# Side-chain replacements in a minibinder against a Nitrospirota nucleotidyltransferase

The target is a polymerase beta nucleotidyltransferase domain-containing protein from Nitrospirota, possibly just one domain of it. Its site combines nonpolar patches on helices, a cluster of aspartates and several arginines.

Target sequence: MDDHALIEYLNKSVPGLISLYRFGSQTKGTARLDRDVDLAVLARDPIPAIRRFELAQDIAIQLRRDVDLVDLRSASTVMRMQVLSTGTCLNAPDEQARREFEMYVYSDYGRLNEERRDILKRIAESGVVYGLRCHPQ

Starting minibinder, 81 residues: GLSPEQRRRFYRAELKSFKKQLRSLVEEMDDDSNESVAEELRSIAAEFEPPALKEMVQEIIAAGPNIKPAARAILRELEAQ

The binder's first helix runs past target Phe53, Asp68 and Met79, while its second meets target Ser76, Thr77 and Val78. All structures and binding outcomes here are computed predictions, not laboratory measurements. Each design is compared with its parent, the best design so far.

## Ile44Lys

What does a lysine at this position in the second helix do?

Prediction: The effect is neutral, and the parent stays. Isoleucine only grazes target Ser76, and lysine finds no lasting partner. The binder shifts, gaining packing through its Val37 while losing some through its Glu40 and Ser43.

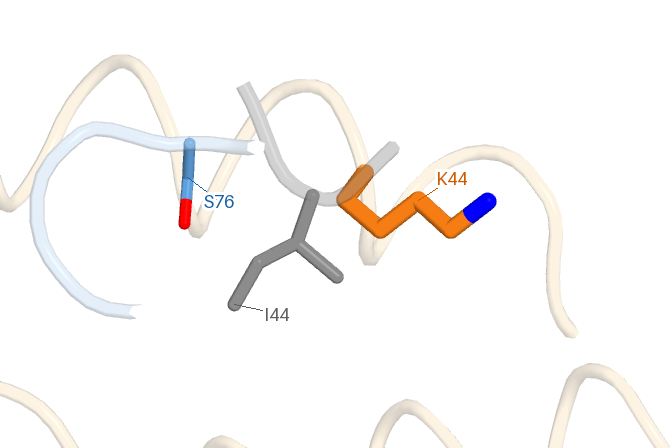
Ile44Lys beside target Ser76, with the old side chain in gray, the new in orange and target residues in blue. Here and below, any dashes link polar atoms that lie close in one sampled model; the description keeps to bonds found in a majority of the models.

## Glu40Phe

How does the second helix take an aromatic ring in place of glutamate?

Prediction: The effect is negative, so Glu40 remains. The glutamate hydrogen-bonds to target Ser76 and the backbone of Thr77 and Val78. Phenylalanine's side chain cannot form such bonds, which may explain why this design has no reliably modelled placement.

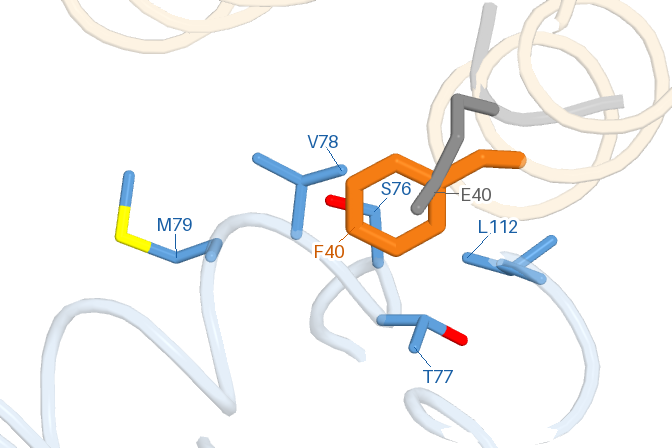
Glu40Phe laid onto the parent's pose, with target Ser76, Thr77, Val78, Met79 and Leu112.

## Glu47Gln

What follows when this second-helix acid becomes an amide?

Prediction: A large positive effect makes this design the new parent. Glutamate sits at the fringe of target Ala49, Arg52, Ser74 and Ala75, whereas glutamine makes a backbone hydrogen bond with Arg52 and rests against Ser74. The binder also repositions, bringing its Glu28 to target Tyr109 and its Met29 onto target Val78 and Leu112. A neutral amide is plausibly easier to tuck against this surface than a charge.

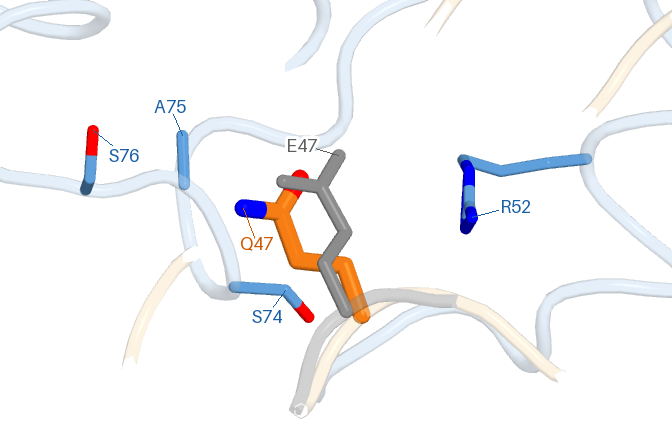
Glu47Gln with target Arg52, Ser74, Ala75 and Ser76.

## Ala13Lys + Glu14Gln

How do these neighboring replacements in the first helix fare?

Prediction: Their effect is strongly negative, and neither is kept. In the parent, Ala13 lies against target Phe53 and Glu14 forms a salt bridge with target Arg52. The new design cannot be placed with confidence. Crowding by lysine or loss of the charge pair could be responsible, but this design cannot separate them.

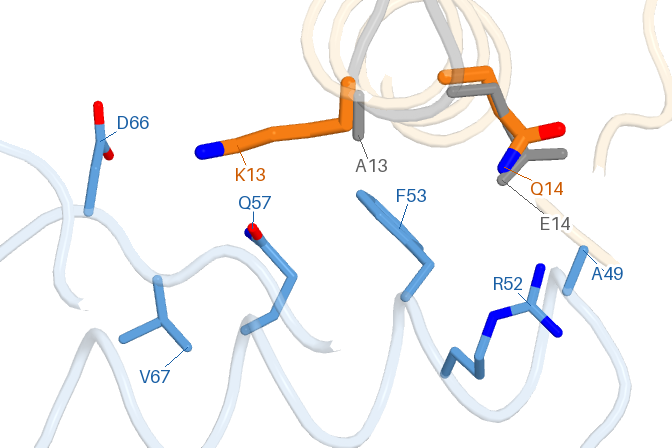
Ala13Lys + Glu14Gln with target Ala49, Arg52, Phe53, Gln57, Asp66 and Val67.

## Glu39Gln

Does removing this charge from the second helix matter?

Prediction: The effect is about neutral, leaving the parent in place. The glutamate's salt bridge with target Arg111 disappears, and glutamine makes no stable contact instead. Binder Glu28 also loses its backbone hydrogen bond with target Tyr109. Neither interaction appears essential.

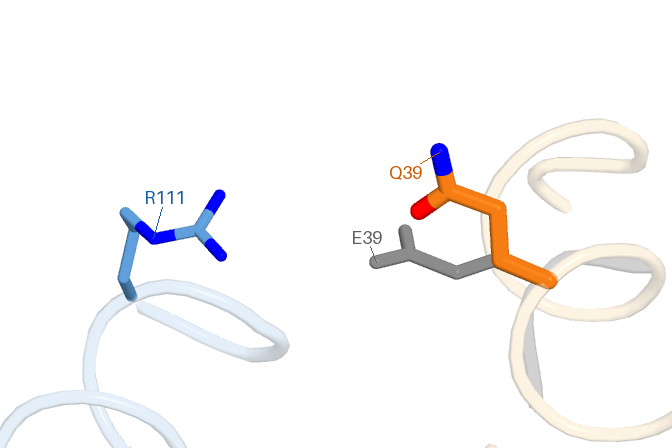
Glu39Gln beside target Arg111.

## Ser24Phe + Asp31Gly

What happens when the first helix gains a ring and loses an acid?

Prediction: The pair has a positive effect, and both are carried forward. Serine hydrogen-bonds to target Gln82, while phenylalanine spreads across target Ser25, Thr27, Met79 and Gln82. Binder position 31 makes only glancing contact before and after.

As the binder shifts, its Glu28 hydrogen-bonds to target Tyr109 and pairs with target Arg116, its Asp32 bonds to target Asn113, and its Met29 loses its packing. Either replacement, or both, could drive the gain.

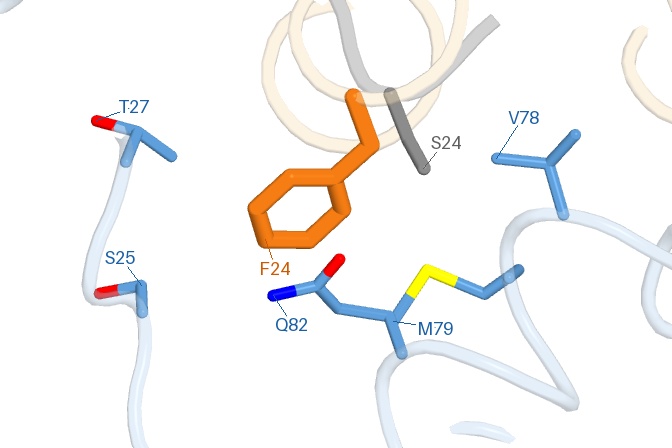
Ser24Phe with target Ser25, Thr27, Val78, Met79 and Gln82.

## Phe10Leu + Glu40Gln

What comes of one conservative replacement in each contacting helix?

Prediction: The result is strongly negative, and the pair is dropped. Binder Phe10 nestles against target Ala49, Ile50 and Phe53, while binder Glu40 bonds to target Ser76 through Val78. No dependable pose emerges after the change. Leucine may cover the nonpolar patch less fully, and glutamine may suit the backbone less well than a carboxylate, but their separate costs are unknown.

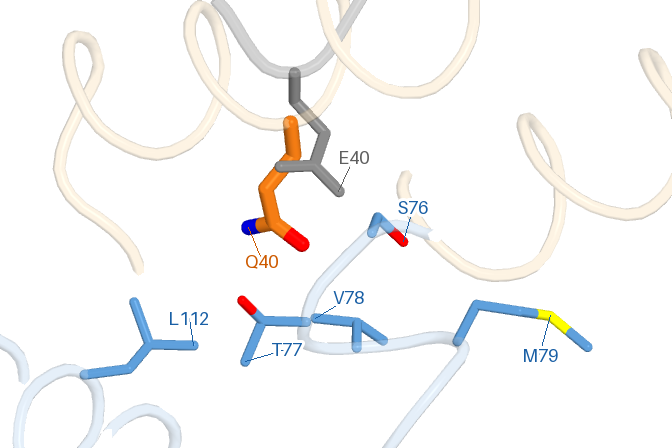
Glu40Gln with target Ser76, Thr77, Val78, Met79 and Leu112.

## Glu28Ala

What if this first-helix glutamate is trimmed to alanine?

Prediction: The effect is neutral, so the parent stands. Glutamate's hydrogen bond to target Tyr109 and salt bridge with Arg116 give way to faint contact with Val78 and Tyr109. Binder Asp32 also lets go of target Asn113 and Arg116, suggesting that this polar network adds little overall.

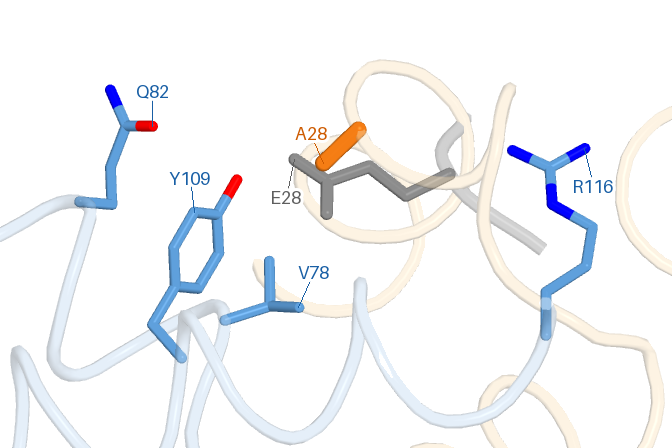
Glu28Ala with target Val78, Gln82, Tyr109 and Arg116.

## Phe24Thr

How does a small polar residue compare with the ring at binder position 24?

Prediction: It comes out neutral, and Phe24 is retained. Threonine still touches target Gln82 but gives up Ser25, Thr27 and Met79. Binder Glu28 and Met29 settle against target Val78, perhaps compensating. The ring itself therefore seems dispensable.

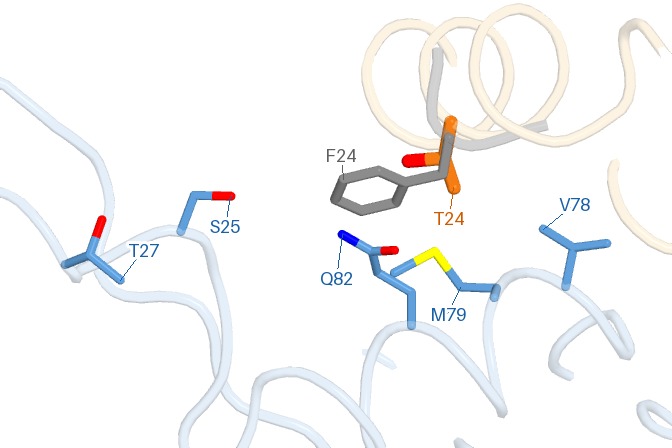
Phe24Thr with target Ser25, Thr27, Val78, Met79 and Gln82.

## Phe48Gln

What does a polar replacement do in the loop after the second helix?

Prediction: It has a large negative effect and is discarded. Phenylalanine merely brushes target Arg52, and glutamine has no persistent contact, so direct interactions do not explain the drop. Elsewhere, binder Lys16, Lys20 and Gln47 lose their links to target Asp66, Asp36 and Arg52, respectively. The ring may support the binder's own fold and so position other residues.

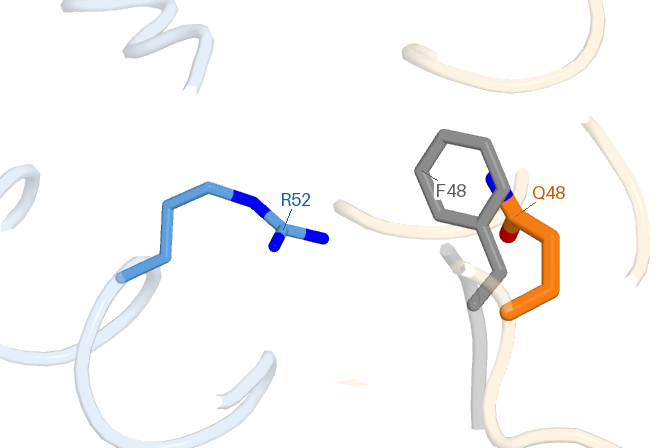
Phe48Gln beside target Arg52.

## Ser17Tyr

What happens with tyrosine in the middle of the first helix?

Prediction: The effect is strongly negative, and serine stays. Its small hydroxyl group hydrogen-bonds to target Asp68, whereas the tyrosine design has no convincing modelled pose. A bulky, rigid ring may not fit so near the target's strand.

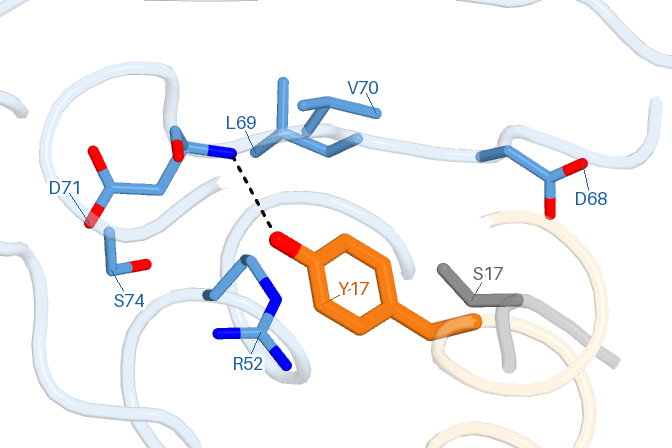
Ser17Tyr with target Arg52, Asp68, Leu69, Val70, Asp71 and Ser74.

## Glu28Arg

How does reversing the charge at binder position 28 play out?

Prediction: A negative effect leaves the parent unchanged. Arginine trades glutamate's target partners, Tyr109 and Arg116, for packing on Val78 and a hydrogen bond to Gln82. Binder Glu40 also loses hold of target Thr77. Since alanine is tolerated here, the cost probably comes from arginine's bulk or its positive charge near target Arg116.

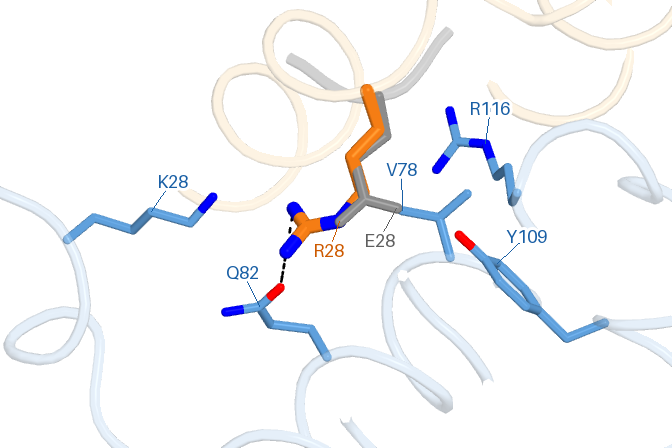
Glu28Arg with target Lys28, Val78, Gln82, Tyr109 and Arg116.

## Asp32Met

What does a nonpolar side chain do in the loop after the first helix?

Prediction: Its effect is positive, and this design becomes the parent. Aspartate bonds to target Asn113 and Arg116, while methionine leans on target Leu112. Binder Glu28 and Glu40 gain packing against target Val78 and Leu112, respectively. Covering this nonpolar patch may be worth more than polar bonds that compete with water.

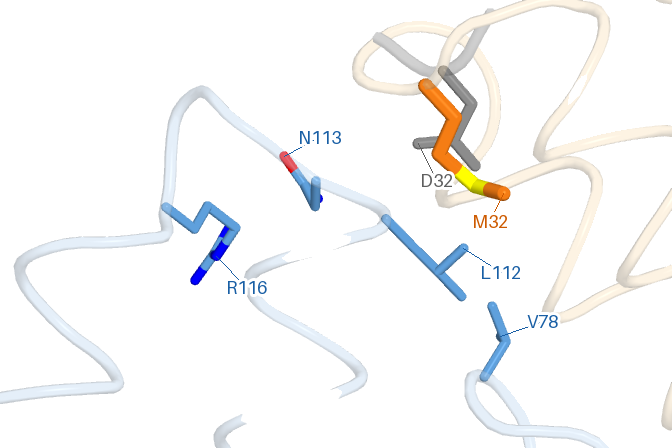
Asp32Met with target Val78, Leu112, Asn113 and Arg116.

## Gln6Leu

What does leucine bring near the start of the first helix?

Prediction: The effect is neutral, and it is not adopted. Leucine packs against target Phe53, which glutamine hardly reaches. Binder Arg9, Phe10 and Ala13 already cover that ring, perhaps leaving little to gain.

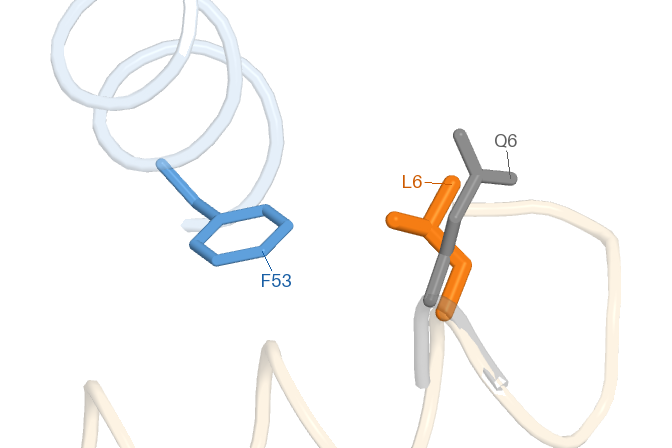
Gln6Leu beside target Phe53.

## Glu39Ile

How does a branched nonpolar residue fare at binder position 39?

Prediction: With a neutral effect, the parent holds. Isoleucine forfeits the salt bridge to target Arg111 and finds no regular partner. As with glutamine here, the result suggests that the bridge contributes little.

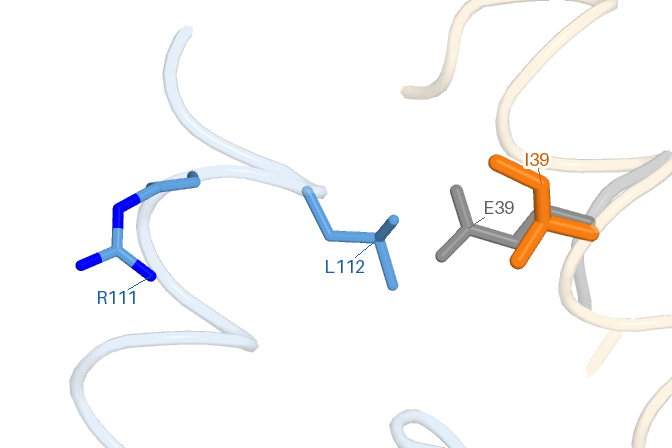
Glu39Ile with target Arg111 and Leu112.

## Ser17Lys

What if binder position 17 carries a long, charged side chain?

Prediction: The net effect is neutral, and serine is kept. Lysine replaces the hydrogen bond to target Asp68 with a salt bridge and reaches the backbone of target Leu69. Binder Glu14 loses its bridge to target Arg52, possibly offsetting the gain. Flexibility may let lysine fit where tyrosine does not.

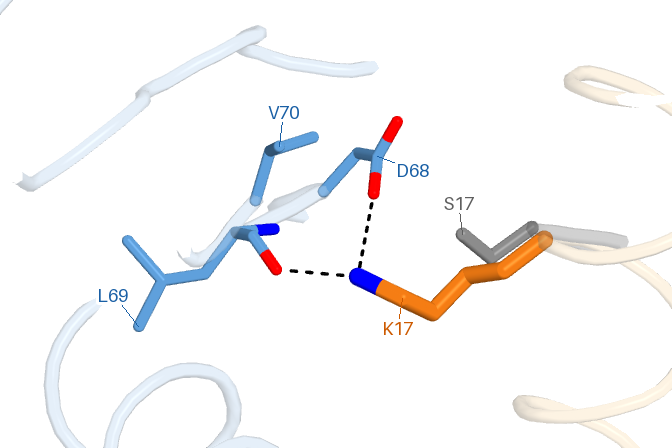
Ser17Lys with target Asp68, Leu69 and Val70.

## Ser24Phe + Asp31Gly + Asp32Met + Glu47Gln

The best design of the series carries these replacements. Their predicted effect relative to the start is strongly positive, and the interface is modelled with confidence.

Final sequence: GLSPEQRRRFYRAELKSFKKQLRFLVEEMDGMSNESVAEELRSIAAQFEPPALKEMVQEIIAAGPNIKPAARAILRELEAQ

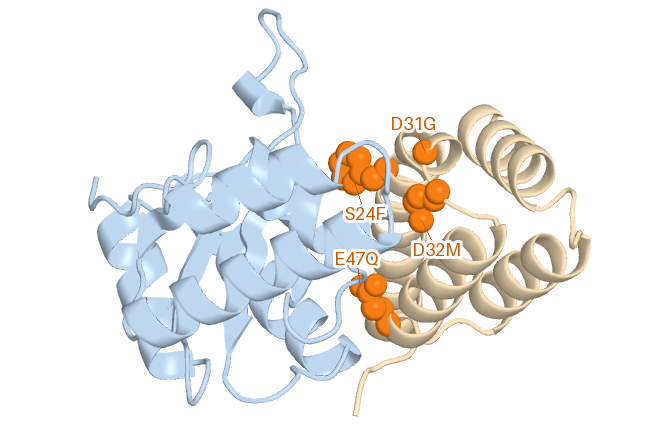
The whole final complex, with the target pale blue, the binder pale orange and side chains that differ from the start as orange spheres.

## What this target wants from a binder

On the binder's first helix, the predictions favor keeping aromatic Phe10 and small Ala13 against target Phe53, with Glu14 near target Arg52, although none is varied alone. Binder Lys16 and Lys20, never replaced, face the target's aspartates. Binder position 17 accepts serine or flexible lysine, and position 24 accepts phenylalanine or threonine alongside Gly31.

Further along the binder, the predictions favor nonpolar methionine at 32 against target Leu112, a carboxylate at 40 against target Ser76 through Val78, a neutral amide at 47 beside target Arg52 and Ser74, and phenylalanine at 48.

They disfavor bulky rings at binder positions 17 and 40, arginine at 28, glutamine at 48, and the pairs Ala13Lys + Glu14Gln and Phe10Leu + Glu40Gln. Binder positions 6, 39 and 44 tolerate the replacements tried, so a contact gained or lost need not change predicted binding.